Substitutions in an antibody Fv designed against HypC

The target was the hydrogenase assembly protein HypC: MCLGIPGKVIELFEVNGMKMAKIDFSGVVKEACMEYLPEIKVGDYTLIHVGFGLSILDEKEALETMQLLNQIAAME

The starting antibody Fv, numbered sequentially along each chain, was: VH: EVQLVQSGAEVKKPGESLKISCKGSGYTFTDYFMGWVRQMPGKGLEWMGVILTFPDFIRYSPSFQGQVTISADKSISTAYLQWSSLKASDTAMYYCARLGDDDGSGLLTYVPDVWGKGTTVTVSS VL: QSVLTQPPSASGTPGQRVTISCSGSSSLFGGDSVYWYQQLPGTAPKLFIYRNNKRPSGVPDRFSGSKSGTSASLAISGLRSEDEADYYCAAFDRSQFATVFGTGTKVTVL

A model of the two together, with the target as the first chain:
Amino acid sequence: MCLGIPGKVIELFEVNGMKMAKIDFSGVVKEACMEYLPEIKVGDYTLIHVGFGLSILDEKEALETMQLLNQIAAME
Amino acid sequence: EVQLVQSGAEVKKPGESLKISCKGSGYTFTDYFMGWVRQMPGKGLEWMGVILTFPDFIRYSPSFQGQVTISADKSISTAYLQWSSLKASDTAMYYCARLGDDDGSGLLTYVPDVWGKGTTVTVSS
Amino acid sequence: QSVLTQPPSASGTPGQRVTISCSGSSSLFGGDSVYWYQQLPGTAPKLFIYRNNKRPSGVPDRFSGSKSGTSASLAISGLRSEDEADYYCAAFDRSQFATVFGTGTKVTVL
């Protein structure tokens, strides 16, 4: 089971009624759909799968997840 | 290799139900959208809708909302297109298509990258 | 209403260059890439150009794409009889979460 990559919400907006976000992945900004996370706020961290935010993490959880992902990447 | 295998040709009468299938292989089914495209005889390509099975996400083109049902069974990597009551105007070729990953621009972009061979549906009395 | 407009037909003799236009609204072309599909008679469409001007492996280099503003173009240089097909542009409409196809252009080799 692949871990999602956490990113920080830096902007929220709508496209024709669909909730969207700009997500910062350590300086790389990507759009994501927030259809599953209506309660998401700017500054929240979220896990993204196929362009969708699936869960909201607090800052501590996000940093721990990012540390685990960095360790996995360094192994190969 | 990525393959989309569609169910065989169908000849039906108006009012009958139908469910056609599209089985994906050679990739992780839950990591990609699957789209459905109609092509009426001698006409262009029409977008019908899209499904993602994790998370559950479905969007229909307005012209097809309420006219068809898109569904999937991720345990067998199969998407479905279904009519409860066929009309003669449903006579067409129906393609499934896997939608590619985003294009690396930072914007969402999901367009067909692999197509099934199509299922011909003929509805006549 | 999102529409990608193409000429209904284009033709040329073997060896000539044929260009197919695709016009869209700024809402489609202002943020998204354009894609092109070839559909040979009786077959499924095949991706020929992605991200405006890139070719998948196996697509001949005589096919090229470009995009400028609200317009995109597919060019076929050195036209061959096997290029006789329907060609569709496409883009992703984020507001509908949908692929939008062009109206299609039938290319005839004379």

All structures and binding effects described here were computed, not measured.

The first mutant, heavy-chain G106→M in CDR-H3, was predicted to boost binding. Methionine kept the glycine's main-chain hydrogen bond to the backbone of target E31 and added packing against target V29. Heavy-chain D103 gained a backbone hydrogen bond to target K30, while heavy-chain L107 lost its packing on E31. Covering a hydrophobic strand residue without breaking the backbone pairing probably accounted for the gain. This mutant became the incumbent, the running best on which further substitutions were made.

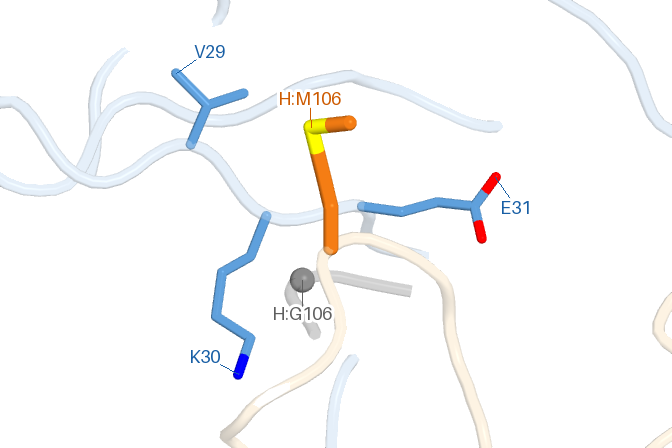
Heavy-chain G106→M beside target V29, K30 and E31, with the old side chain gray, the new one orange and target residues blue. In every panel, a dashed line is a polar contact in that particular model; the text goes by what most predictions agree on, which may be fewer bonds.

Combining heavy-chain F57→L in CDR-H2 with heavy-chain Y110→W in CDR-H3 gave a large predicted loss. F57 had rested against target F52, and the Y110 side chain had hydrogen-bonded to the backbone of target V50. The mutant could not be placed reliably on HypC. Leucine lacks an aromatic ring and tryptophan holds its hydrogen-bond donor differently from tyrosine, so either substitution could have been responsible.

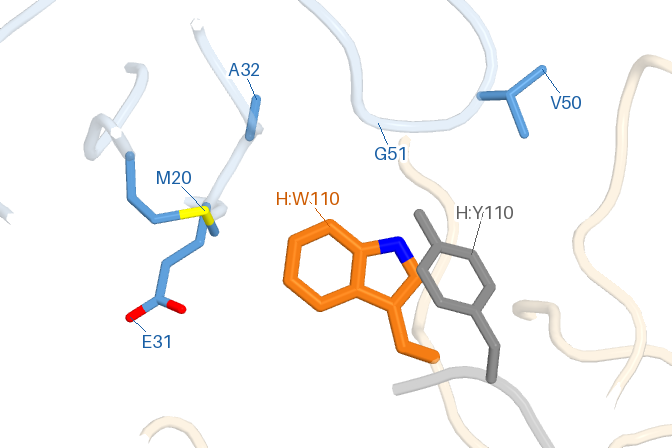
Heavy-chain Y110→W with target M20, E31, V50 and G51.

Heavy-chain S105→I in CDR-H3 was predicted to diminish binding sharply. The serine had formed a backbone hydrogen bond with target K30, and no dependable binding geometry emerged with isoleucine. A bulky, β-branched residue may have disfavored the loop shape that supported this bond, although the contacts alone did not establish a cause.

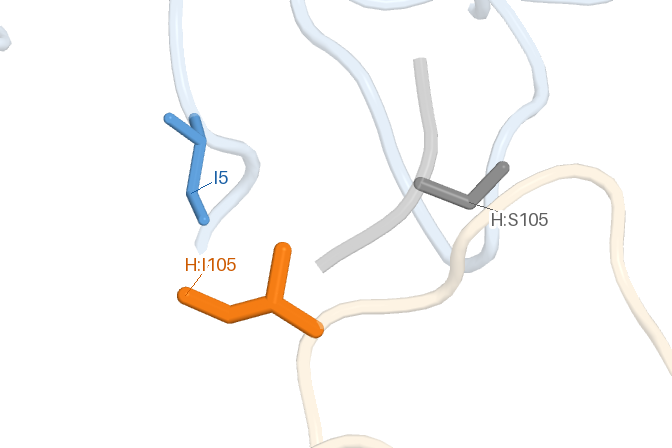
Heavy-chain S105→I laid onto the incumbent's pose, with target I5.

A predicted gain followed from heavy-chain V111→Y, also in CDR-H3. Neither valine nor tyrosine touched the target consistently. Nearby, packing against target E31 passed from heavy-chain L108 to L107, which hinted at an adjustment of the loop but left the benefit unexplained. Y111 joined M106 in the incumbent.

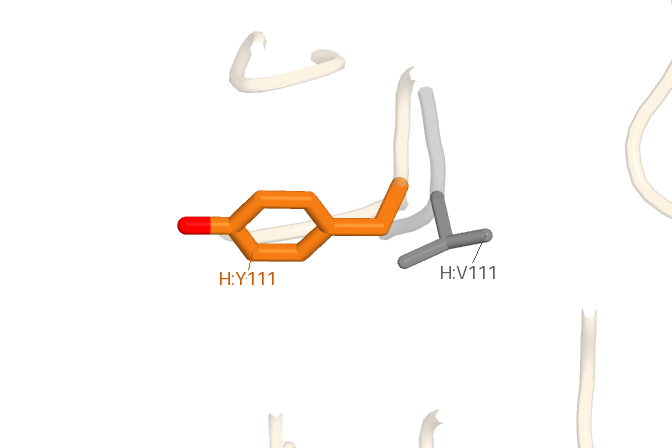
Heavy-chain V111→Y, with no target residue close enough to be drawn.

Heavy-chain D31→Q in CDR-H1 and L108→R in CDR-H3 together produced a large predicted loss. D31 had only grazed target H49 and V50, whereas L108 had packed against target M20 and made a backbone hydrogen bond to target E31. The mutant had no trustworthy bound model. Placing a charge against methionine was a plausible cost, but the two substitutions were not separated.

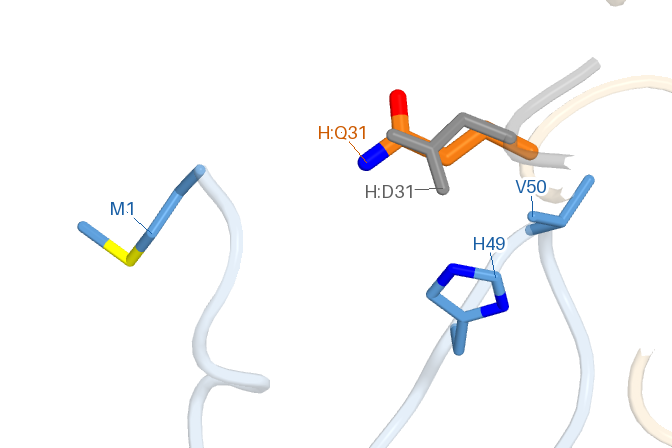
Heavy-chain D31→Q with target M1, H49 and V50.

The mutant carrying heavy-chain L52→V in CDR-H2 and light-chain F97→Y in CDR-L3 was predicted to diminish binding greatly. Both original residues had lain against target F52, with L52 also reaching target V50 and F97 reaching target M18. The new complex was too uncertain for contacts to be assigned. Valine's shorter reach, tyrosine's added hydroxyl or both may have suited this nonpolar patch poorly.

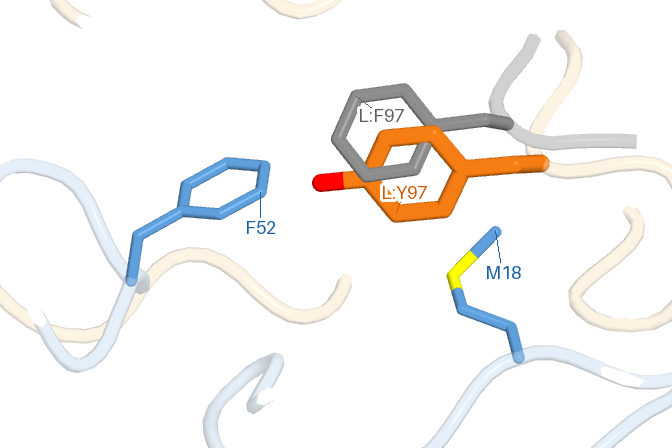
Light-chain F97→Y with target M18 and F52.

On its own, light-chain F97→D brought a large predicted loss. Aspartate merely brushed target N16 and M18, giving up the ring's packing on M18 and F52. Heavy-chain F33 also left target F52, and heavy-chain M106 and L108 lost their backbone hydrogen bonds to target E31. New packing by heavy-chain F57, M106 and L107 did not compensate. A short, charged side chain seemed a poor replacement for a ring that covered hydrophobic surface and perhaps steadied the neighboring loop.

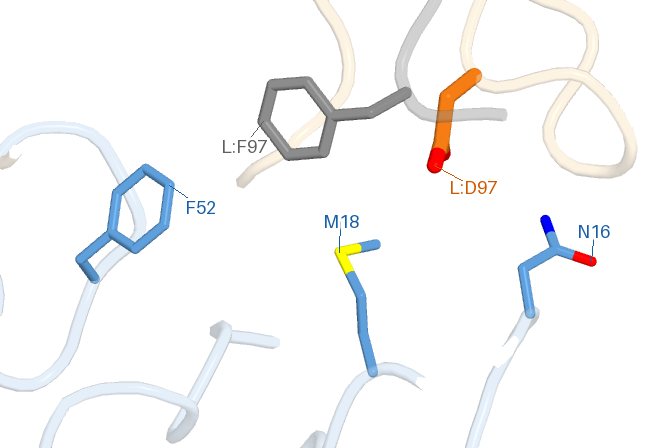
Light-chain F97→D with target N16, M18 and F52.

Heavy-chain P55→I in CDR-H2 left predicted binding essentially unchanged. Isoleucine retained the proline's contacts with target Y36 and F52 but not L54. Around target H49, backbone hydrogen bonds from heavy-chain T30 and F54 disappeared and a hydrogen bond from heavy-chain D31 formed. Another nonpolar residue apparently served about as well here, and the incumbent kept its proline.

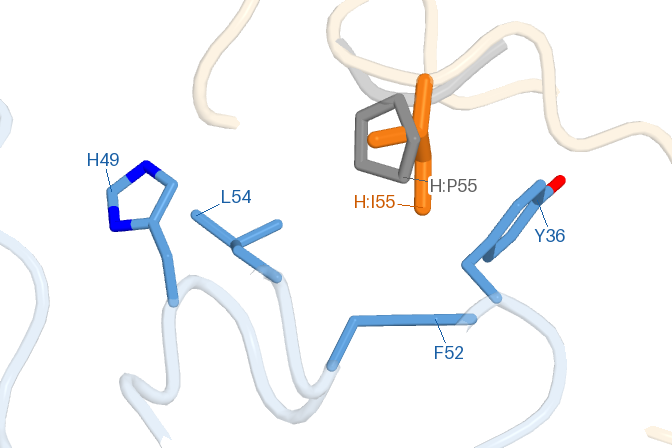
Heavy-chain P55→I with target Y36, H49, F52 and L54.

With heavy-chain L107→N in CDR-H3, the predicted effect was neutral. Asparagine lay against target E31 as leucine had, and heavy-chain F57 picked up a contact with target M18. The contact with E31 thus did not seem to require a hydrophobic side chain. The substitution was not carried forward.

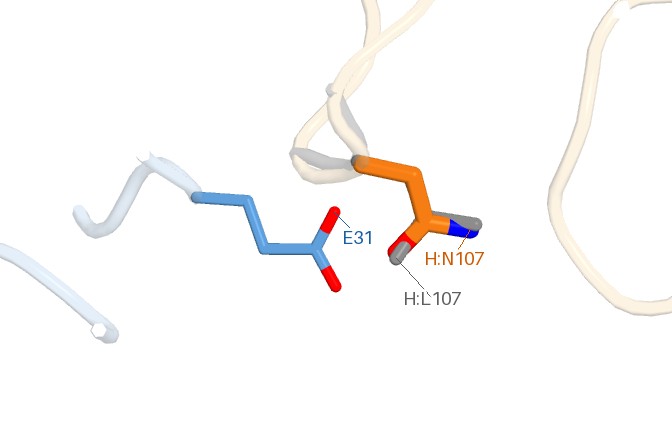
Heavy-chain L107→N with target E31.

Heavy-chain Y110→L was predicted to diminish binding severely. Tyrosine had both packed on target V50 and hydrogen-bonded to its backbone, whereas leucine made no persistent contact with HypC. Since leucine is shorter and has no side-chain donor, the result suggested that this position needed reach and a polar tip, and that hydrophobicity alone was insufficient.

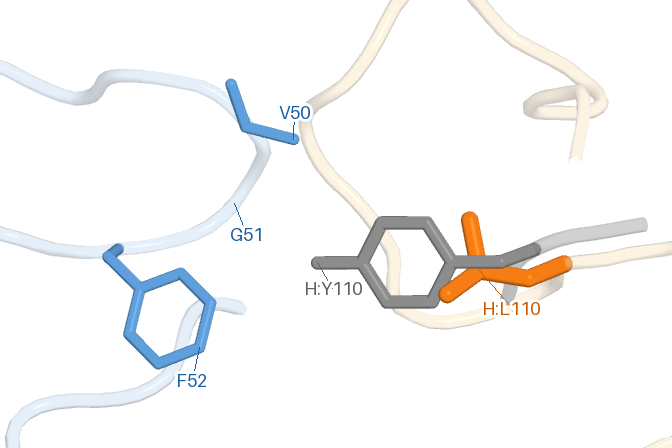
Heavy-chain Y110→L with target V50, G51 and F52.

No appreciable change in binding was predicted for heavy-chain F54→T in CDR-H2. Threonine preserved the backbone hydrogen bond to target H49 but gave up the ring's packing on target H49 and L54. That packing probably contributed little, an example of a visible contact being dispensable. F54 stayed in the incumbent.

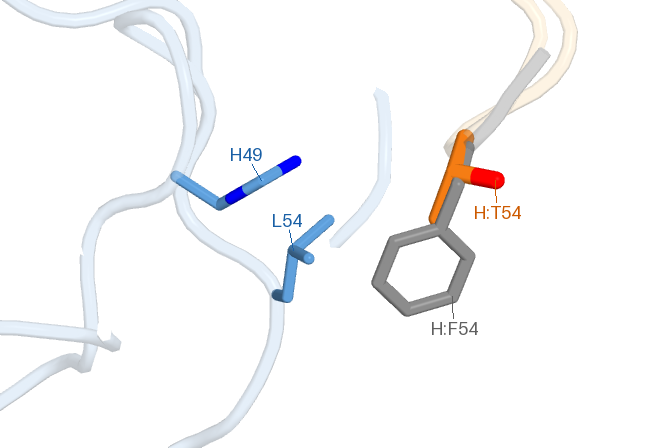
Heavy-chain F54→T with target H49 and L54.

A large predicted loss accompanied heavy-chain G104→S and L108→Y, both in CDR-H3. G104 had made only glancing contact with target K30, while L108 had engaged target M20 through its side chain and E31 through a backbone hydrogen bond. No reliable complex was obtained. Serine might have restricted the loop, or tyrosine might have been too large for the leucine's place, and neither explanation could be singled out.

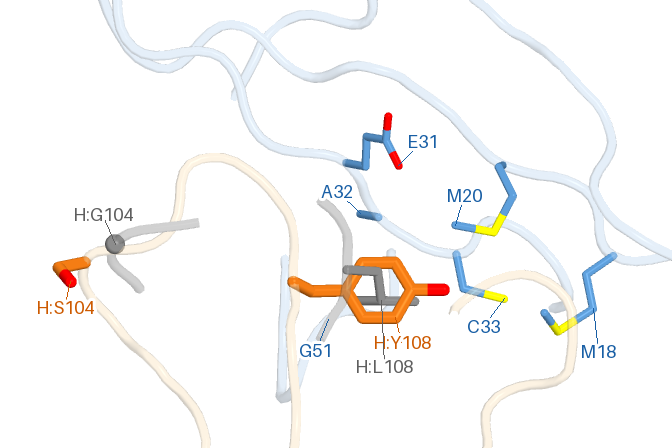
Heavy-chain L108→Y and G104→S with target M18, M20, E31, C33 and G51.

Heavy-chain L108→F alone was predicted to diminish binding. Phenylalanine kept the contacts with target M20 and E31 and spread onto target M18, C33, G51 and F52, while heavy-chain D31 gained packing on target C2. However, light-chain F97 lost its hold on target M18 and F52. The larger ring appeared to compete with the light chain for the same surface, so richer contacts at one position did not make a better interface.

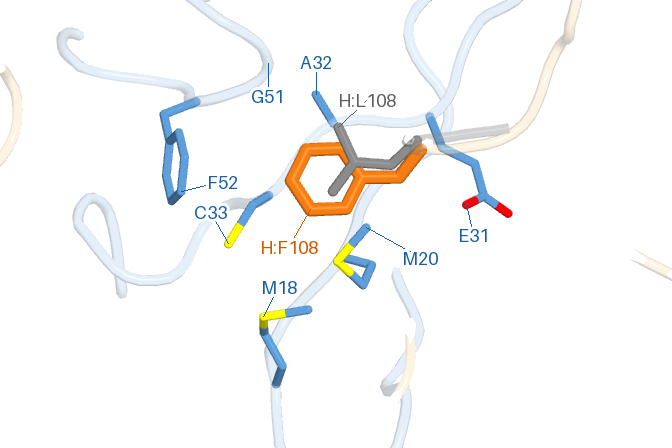
Heavy-chain L108→F with target M18, M20, E31, C33, G51 and F52.

Predicted binding held about level with heavy-chain F54→R. Arginine maintained the backbone hydrogen bond and packing with target H49 but not the contact with target L54, and heavy-chain D31 also came to rest on H49. Together with the threonine mutant, this suggested that side-chain identity mattered little at this position. The incumbent was retained.

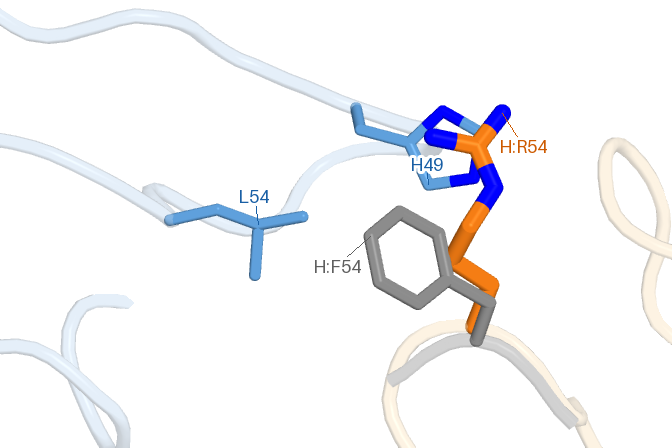
Heavy-chain F54→R with target H49 and L54.

Pairing heavy-chain F33→L in CDR-H1 with heavy-chain D101→E in CDR-H3 was predicted to boost binding. F33 had packed on target V50 and F52, whereas leucine scarcely reached V50. D101 had lacked any lasting target contact, but glutamate packed against target K30, formed a salt bridge with it and hydrogen-bonded to the backbone of target G51. Backbone hydrogen bonds to K30 also appeared from heavy-chain D102, S105 and L107, replacing that from D103. Glutamate's extra methylene plausibly brought its charge within reach of the lysine, although the smaller residue at position 33 may also have helped, and neither was tested alone. Both substitutions entered the incumbent.

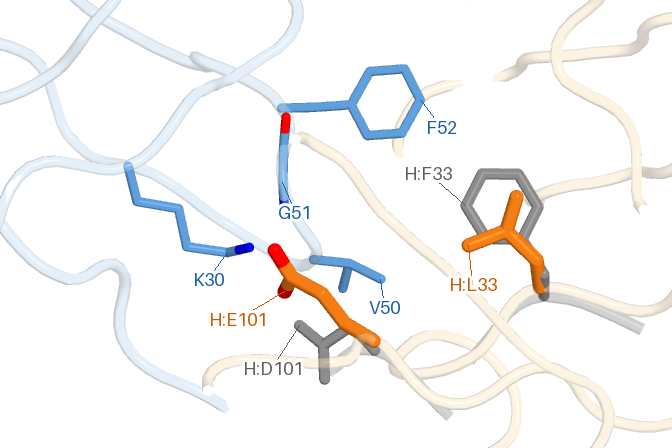
Heavy-chain D101→E and F33→L with target K30, V50, G51 and F52.

On that background, heavy-chain Y110→R gave a predicted loss. Arginine still hydrogen-bonded to the backbone of target V50 but no longer packed against that residue. Heavy-chain E101 lost its salt bridge and packing with target K30, and heavy-chain F57 left target Y36. Renewed contacts of heavy-chain D103 with K30 and heavy-chain M106 with target V29 did not make up the difference. A long donor seemed to reproduce only part of tyrosine's role, and its positive charge may have disturbed the salt bridge.

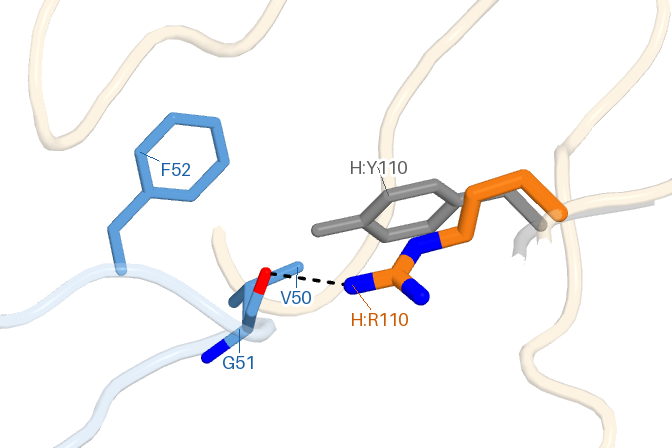
Heavy-chain Y110→R with target V50, G51 and F52.

The best design overall therefore carried heavy-chain F33→L, D101→E, G106→M and V111→Y, with the light chain unchanged. It showed a large predicted gain over the starting Fv, and its interface was modelled with moderate confidence.

Its sequence was: VH: EVQLVQSGAEVKKPGESLKISCKGSGYTFTDYLMGWVRQMPGKGLEWMGVILTFPDFIRYSPSFQGQVTISADKSISTAYLQWSSLKASDTAMYYCARLGEDDGSMLLTYYPDVWGKGTTVTVSS VL: QSVLTQPPSASGTPGQRVTISCSGSSSLFGGDSVYWYQQLPGTAPKLFIYRNNKRPSGVPDRFSGSKSGTSASLAISGLRSEDEADYYCAAFDRSQFATVFGTGTKVTVL

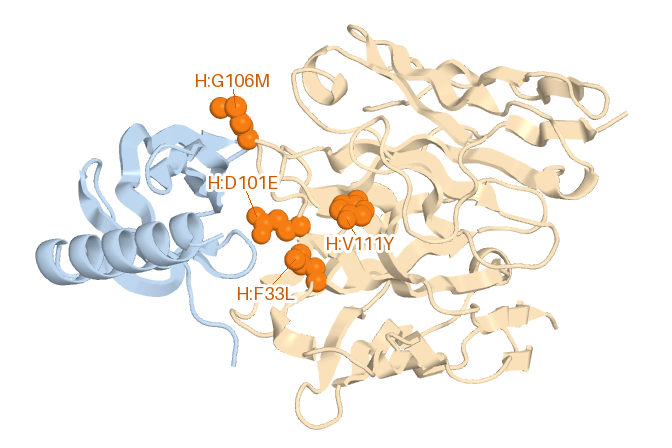
The whole final complex, with HypC pale blue, the Fv pale orange and the side chains that differ from the start as orange spheres.

Taken together, the predictions favored a binder that covered the hydrophobic surface of target M18, M20, V50 and F52 while holding CDR-H3 against the strand from target V29 to E31. The preferred residues on the hydrophobic surface were phenylalanine at light-chain 97, leucine at heavy-chain 108 and tyrosine at heavy-chain 110, which supplied both packing and a hydrogen bond. Heavy-chain L52 and F57 also bordered target F52, though their individual importance remained untested. Along the strand, the favored design combined backbone hydrogen bonds with complementary charges: light-chain R94 for target E31, and heavy-chain E101, introduced together with L33, for target K30. Methionine at heavy-chain 106 was preferred to glycine, although its contact with target V29 did not persist in the final model, and tyrosine at heavy-chain 111 seemed to help indirectly.

Heavy-chain positions 54, 55 and 107 tolerated the replacements tried. The predictions argued against a negative charge at light-chain 97, a larger side chain at heavy-chain 108, a bulky branched residue at heavy-chain 105, and replacing the tyrosine at heavy-chain 110.